# Side-chain replacements in a minibinder against a Neisseria acyltransferase

The target is an acyltransferase from Neisseria.

Target sequence: MRCLHHRLRKISLHNVQVQFFGKNNRVVLHNNSALKNTFIEFKGNNGTFSIGEKAGIFGTFRVGHDCNIKIGNGVTSTNPVYVTCAEKTNIHIGNDCILATNNQIRTDDSHGIYDLDTGKRLNRSKDIFIGDHVWLAYGATVLGGAHIGNGCVLGAFSLAKKQFPENCVLAGVPAKVVPPSFAQ

Starting binder sequence: MRVRVVELDDDEITIRFSYNGIDIYVTADADGDLEVEIEDNPEADGVITLDSDMEVFTDDDDDDLDDDE

Modelled complex:
């Protein structure tokens, strides 16, 4: 009986730029992951960007203060995507997701919006959770507070900001669950 | 870039080296999982460009059974 020979483990970085404006930030890369033509920016302290096994990613990732971007195993993008995490939030992208051109995934609105009467901030950043086996189609956007269940498809140019159950097709601005065409 | 696993300690080994404003830690465990961490260090300044493959391998002596020929 014959066992496997040896295992090659490789992490590939091609034209990957990292910029640290704060301290205690880190990039974590796992077995056979790859980053190509990618920019990772840490805008504050205590941020983490991690990419899982066999994932291959292309894009721009901005990590704010006390923020984490976690990209699961086998996640792929063949064209640039844009992910921004701010104001002590987390972005979780599950295993085996497919990201398409110009996907935008961001927890923040870039600027604060305040109630004129109370002075309270109305648009604080909120976590994003994207489950396993999710396909984000061309130009789809995921905003803070979104929870996309496993196996969903977010249609082209759609915008998700709320919670959706697993195994749905989501489309529109704002996205809604698309009824199955199977009533026929 | 190429990194050779030198030693296991409690099923894990970590190798550290530093390059102009970043620290790179390569960790391999007994299950064969590879992790690379890239961190800033006190001398971090500006944009750091990385353009390398990091390869780690382990030998499995079971394959030696076929080398008699």
């Amino acid at each position: 009986m014959r066992c496997l020979h040896h295992r090659l483990r490789k992490i590939s970085l091609h034209n990957v730029q990292v910029q640290f404006f704060g301290k205690n930030n880190r990039v974590v890369l796992h077995n056979n992951s790859a980053l190509k033509n990618t920019f990772i920016e840490f805008k504050g302290n205590n941020g983490t960007f991690s990419i899982g096994e066999k994932a291959g990613i292309f894009g721009t990732f901005r990590v704010g203060h006390d923020c984490n971007i976690k990209i699961g195993n086998g996640v792929t993008s063949t064209n640039p995507v844009y992910v921004t995490c701010a104001e002590k939030t987390n972005i979780h992208i599950g295993n085996d997701c497919i990201l398409a051109t110009n996907n935008q995934i961001r927890t923040d609105d870039s600027h604060g919006i305040y109630d004129l009467d109370t002075g309270k901030r109305l648009n604080r950043s909120k976590d994003i959770f994207i489950g396993d086996h999710v396909w984000l189609a061309y130009g789809a956007t995921v905003l803070g507070g979104a929870h996309i269940g496993n196996g969903c498809v977010l249609g082209a140019f759609s915008l998700a900001k709320k919670q959706f159950p697993e195994n749905c097709v989501l489309a529109g601005v704002p996205a809604k669950v698309v009824p199955p065409s199977f009533a026929q | 870039m190429r990194v050779r696993v030198v030693e296991l300690d409690d099923d894990e080994i970590t190798i550290r080296f530093s390059y102009n404003g970043i620290d790179i830690y390569v960790t391999a465990d007994a299950d064969g999982d590879l992790e690379v961490e890239i961190e800033d260090n006190p001398e971090a300044d500006g944009v750091i460009t990385l353009d390398s493959d990091m390869e780690v391998f382990t030998d499995d002596d079971d394959d030696d059974l076929d080398d008699d020929e």

All structures and outcomes here are computed predictions, and none has been confirmed by experiment.

## 1. Positions 39 and 56

Replacing E with P at binder position 39 and V with A at position 56 ranks lower than the starting design, which remains the parent sequence. Neither design is placed reliably on the target, so contacts cannot explain the difference. The positions lie in binder strands 4 and 5, respectively. Proline often disturbs a strand, but its effect is not isolated here.

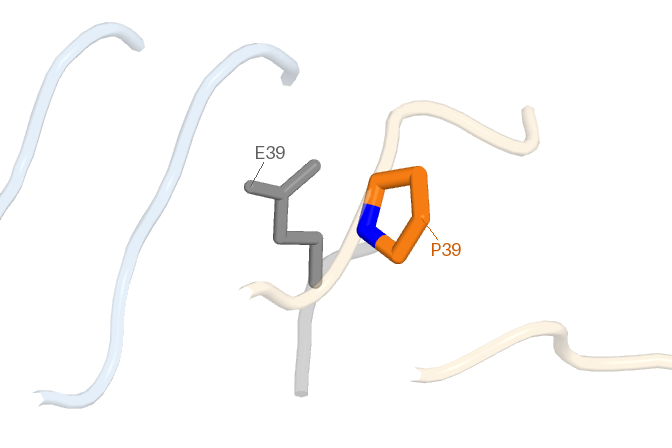
E to P at position 39, with the old binder laid onto the new pose, the old side chain gray and the new one orange; target residues, blue in other close-ups, are too distant to be drawn. Throughout, dashed lines are the polar contacts of just the one model drawn; the description keeps to bonds found in a majority of the models.

## 2. Positions 47 and 48

V to K at position 47, with I to L at position 48, leaves the rank about the same, and neither is kept. The first adds a charge to a loop, and the second reshapes a hydrophobic side chain in strand 5. The binder's placement remains uncertain.

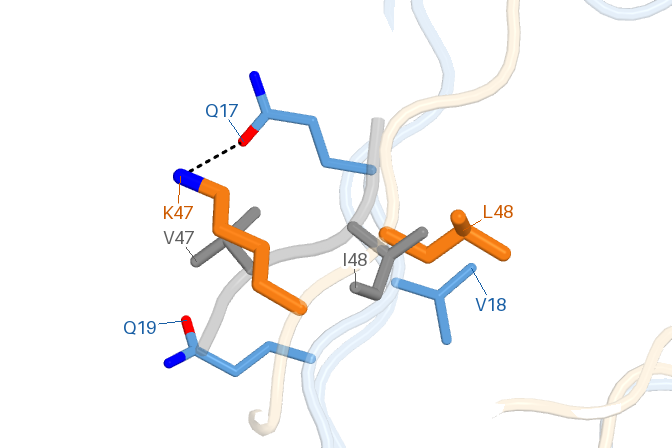
V to K at position 47 and I to L at position 48, with target Q17, V18 and Q19.

## 3. Position 60

With D to Q at position 60, the design ranks about level with the parent sequence. Removing this charge from the acidic tail yields no dependable model of the complex, and D60 stays.

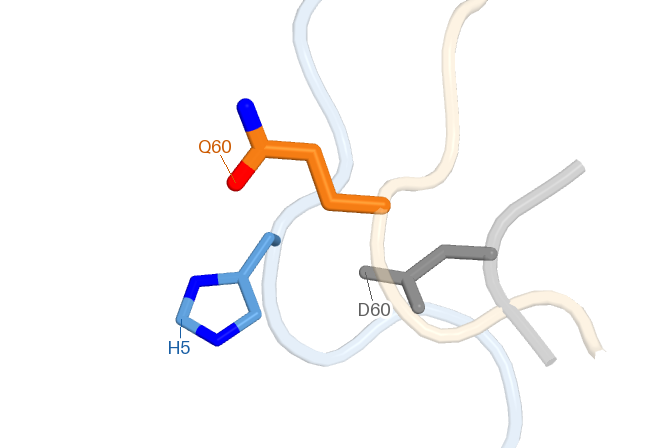
D to Q at position 60, with target H5 and the old binder laid onto the new pose.

## 4. Position 33

D to N at position 33 ranks higher and enters the parent sequence. The binder now has a well-defined placement, in which its N33, in strand 4, hydrogen-bonds to target N31. Asparagine is close to aspartate in size, but it is neutral and can donate hydrogen bonds. The gain need not come from the new bond: simply removing a negative charge here may help the strand settle against the target.

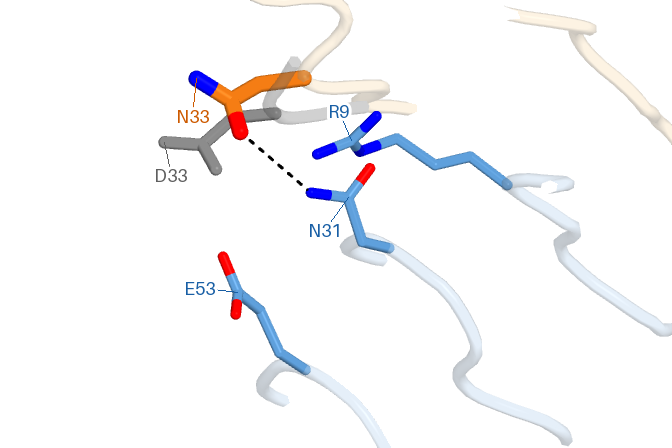
D to N at position 33, with target R9, N31 and E53.

## 5. Position 56

V to P at position 56 ranks far lower and is discarded. In the parent sequence, this strand 5 residue forms a main-chain hydrogen bond with the backbone of target R9. With proline, the binder can no longer be placed reliably. Proline lacks a backbone NH and restricts the chain's geometry, so it probably disrupts the pairing of strand 5 with the target.

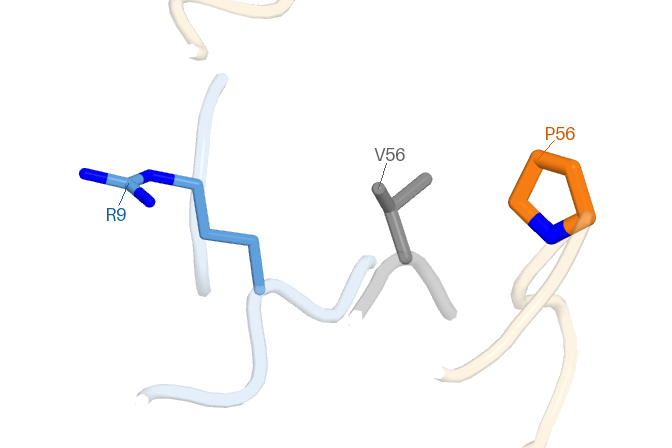
V to P at position 56, with target R9 and the variant laid onto the earlier design's pose.

## 6. Positions 39 and 46

Together, E to Y at position 39 and G to H at position 46 rank far lower, so the parent sequence stands. Beforehand, binder E39 only grazes target F20, N25 and R26, while the binder's loop residue G46 brushes target V18 and Q19. Afterward, the whole placement is uncertain. A bulky ring may crowd either site, or the loop may need glycine's flexibility, but the trial cannot separate these possibilities.

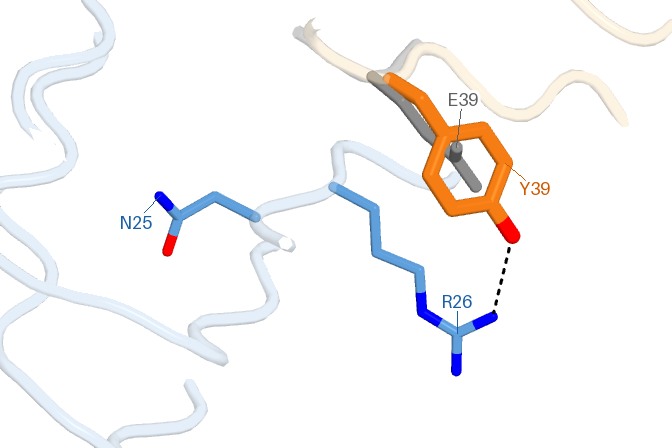
E to Y at position 39, with target N25 and R26.

## 7. Position 47

V to P at position 47 ranks higher and is carried forward. Valine in this loop rests against target Q17 and Q19, whereas proline lies against target F21, and the binder shifts. The backbone of binder D31 gains a hydrogen bond to target R9, while binder N33 and L34 settle against target N31 and K10, respectively. Binder I48 and L50 lose their backbone bonds to target V18 and V16, and L50 also leaves target L13.

Proline rings often sit well against aromatic side chains, and a loop can accommodate a bend more readily than a paired strand can. Both may contribute, though the benefit could also lie in the wider rearrangement.

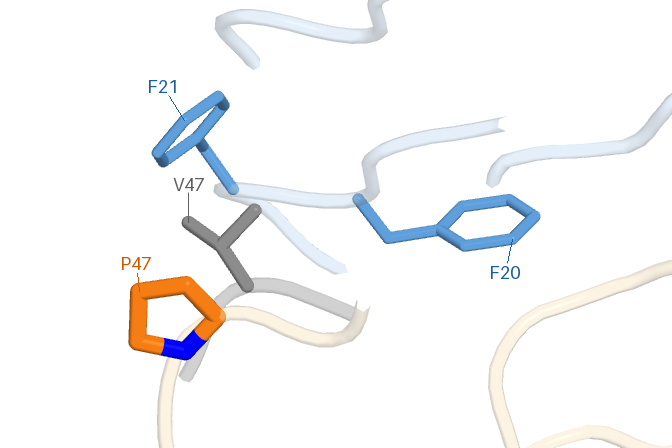
V to P at position 47, with target F20 and F21 and the old binder laid onto the new pose.

## 8. Positions 48 and 53

The design with I to K at position 48 and D to N at position 53 ranks higher and becomes the parent sequence. Both strand 5 positions keep their contacts. Binder K48 pairs with the backbone of target F20 and leans on that residue, its long aliphatic stem presumably standing in for isoleucine. Binder N53, like the aspartate, hydrogen-bonds to target H14 and the backbone of target N15.

The differences appear elsewhere. Binder I38 meets target F20, and binder D45 forms a salt bridge with target K23. Binder A44 loses its backbone bond to that lysine, and binder M54 leaves target L13. Both replacements make an acidic binder less negative, but neither can be credited alone.

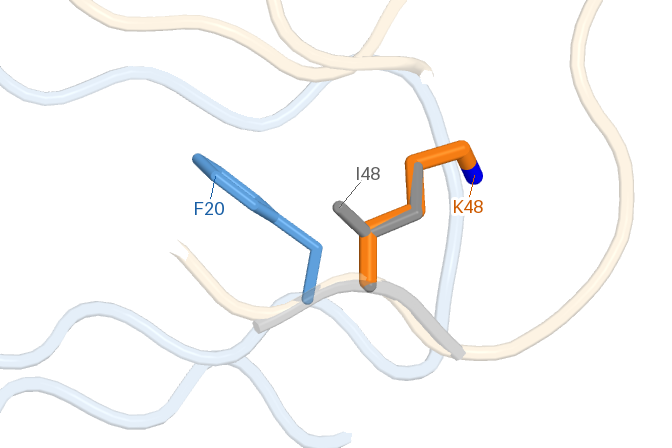
I to K at position 48, with target F20.

## 9. Position 36

V to I at position 36 makes little difference to the rank and is not kept. Either residue in strand 4 nestles against target I11 and L29 and pairs with the backbone of L29. This hydrophobic patch seems to accept an extra carbon without rewarding it.

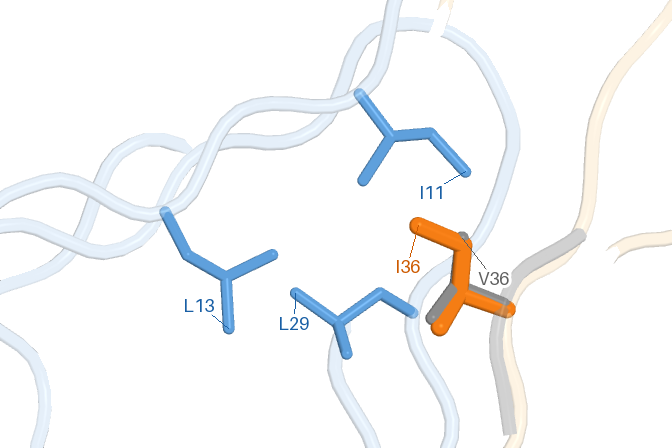
V to I at position 36, with target I11, L13 and L29.

## 10. Position 56

After V to A at position 56, the rank is essentially unchanged, and valine stays. Both residues form a backbone hydrogen bond with target I11. Binder M54 and F57 gain contacts with target L13 and R7, and binder T58 pairs with target L8, while binder D40 loses its pairing with target N25. Set beside the proline result, this suggests that position 56 matters mainly for its backbone.

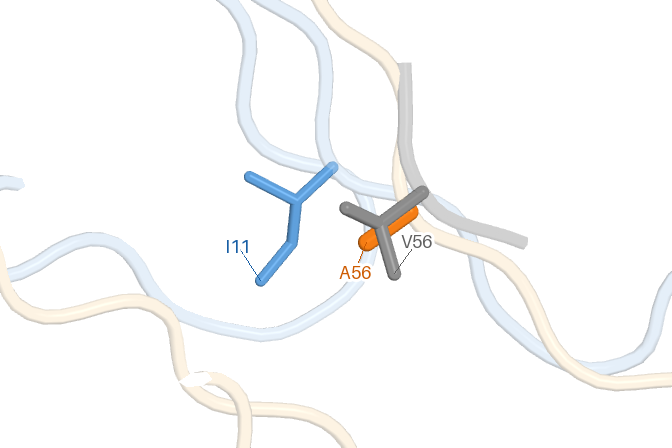
V to A at position 56, with target I11.

## 11. Position 55

E to R at position 55 ranks about the same and is not adopted. Glutamate in strand 5 forms a salt bridge with target K10 and rests on target S12, whereas arginine only skims target I11 and S12. Binder M54 meanwhile regains target L13. Either the salt bridge contributes little or the added packing offsets its loss.

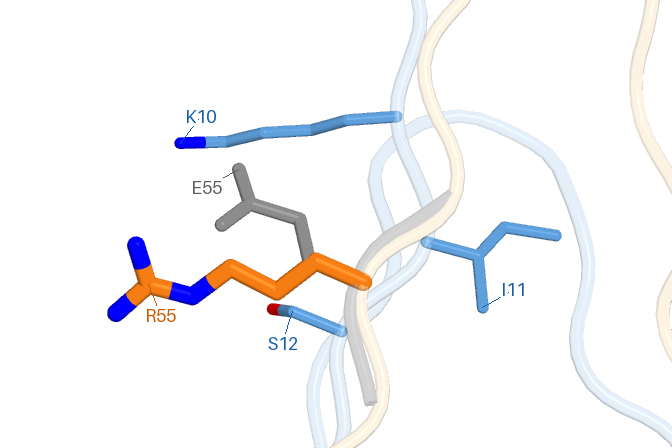
E to R at position 55, with target K10, I11 and S12.

## 12. Positions 36 and 68

Combining V to I at position 36 with D to S at position 68 leaves the rank steady, and the parent sequence is retained. Isoleucine again reproduces valine's contacts with target I11 and L29. Position 68, in the tail, has no persistent target contact with either side chain.

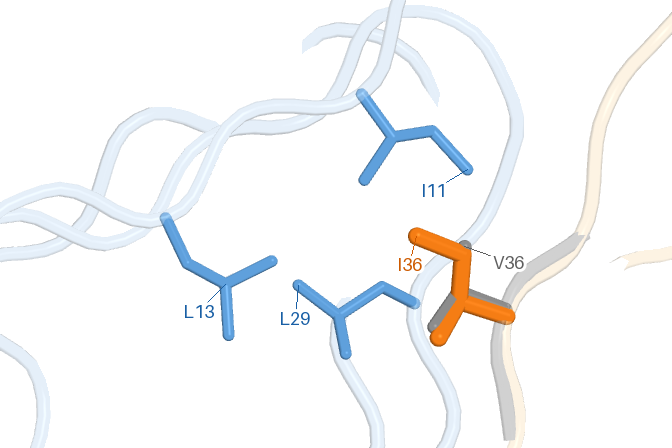
V to I at position 36, with target I11, L13 and L29.

## 13. Positions 33 and 67

N to L at position 33, with D to K at position 67, ranks alongside the parent sequence, and neither is kept. Asparagine hydrogen-bonds to target R9 and N31 and sits against the latter, while leucine makes only glancing contact with both. The backbone of binder G32 picks up a bond to target N31, and binder D66 meets target R2. Position 67 has no lasting contact before or after.

The asparagine's bonds thus appear replaceable, at least in this combination. That fits the idea that losing aspartate's charge matters in trial 4.

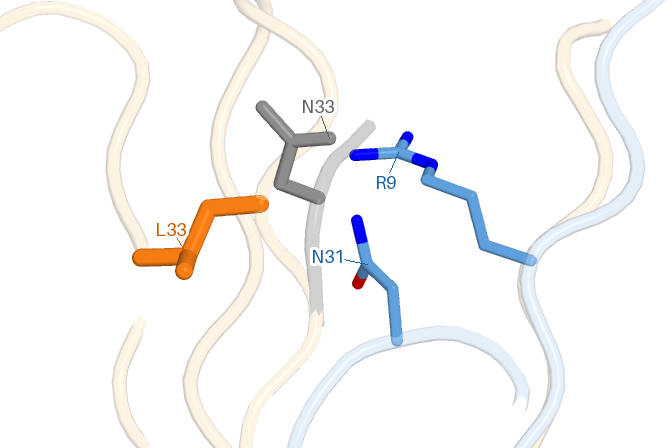
N to L at position 33, with target R9 and N31.

## 14. Position 57

F to Y at position 57 scarcely moves the rank, so phenylalanine remains. In strand 5, it lies against target L8 and K10, while tyrosine keeps only the K10 contact. The added hydroxyl appears to offer no advantage.

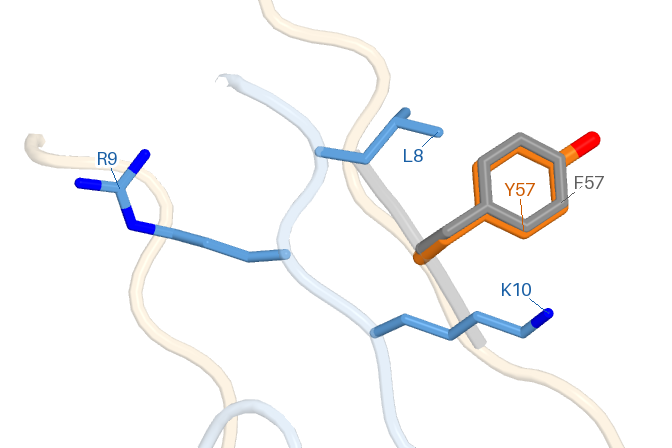
F to Y at position 57, with target L8, R9 and K10.

## 15. Positions 39 and 52

E to Q at position 39, together with S to V at position 52, ranks higher, and both are kept. Binder E39 rests on target R26, whereas Q39 only brushes target F20, N25 and R26. Binder V52 retains serine's packing against target L13 and its backbone bond with target V16, but loses the one with target N15. Binder T49 gains a hydrogen bond to target Q19. Binder N33 and K48 lose their packing against target N31 and F20, and binder N53 loses its bond to target H14.

Valine favors strands and is a plausible partner for leucine, while glutamine removes another negative charge. Either could account for the gain.

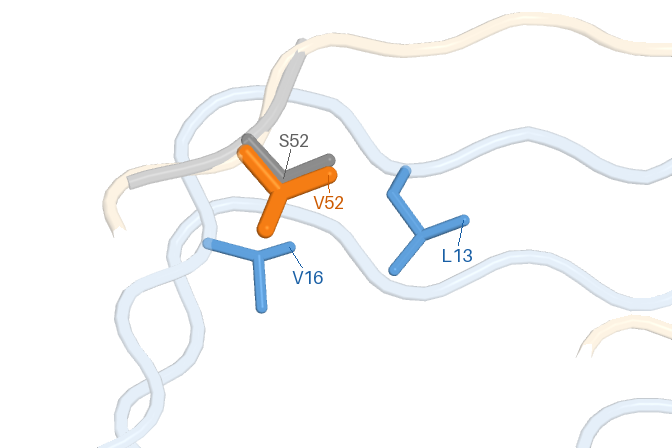
S to V at position 52, with target L13 and V16.

## What the target favors

The best design comes from trial 15 and ranks far higher than the start, with a confidently predicted interface. It carries the replacements N33, Q39, P47, K48, V52 and N53.

Final binder sequence: MRVRVVELDDDEITIRFSYNGIDIYVTADADGNLEVEIQDNPEADGPKTLDVNMEVFTDDDDDDLDDDE

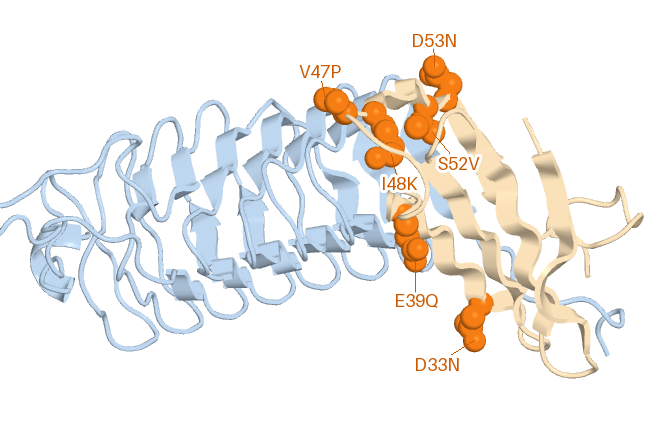
The whole final complex, with the target pale blue, the binder pale orange and the side chains that differ from the start as orange spheres.

The predictions favor a binder that pairs backbone to backbone along two target segments: strand 4 with target N25 to N31, and strand 5 and the adjoining T58 with target R9 to F20. Hydrophobic side chains support this pairing. Binder L34 and V36 meet target I11, binder V52 meets target L13, and binder I22 and I38 meet target F20. In the connecting loop, proline at position 47 suits target F21. Binder E37, D45 and E55 form modelled salt bridges with target R26, K23 and K10, although the last appears dispensable.

The predictions also favor a neutral residue at binder position 33 and, as pairs, K48 with N53 and Q39 with V52. They tolerate V or I at 36, V or A at 56 and F or Y at 57, and show no benefit from the tail replacements tried. They argue against proline at 56, and against the combinations of P39 with A56 and Y39 with H46.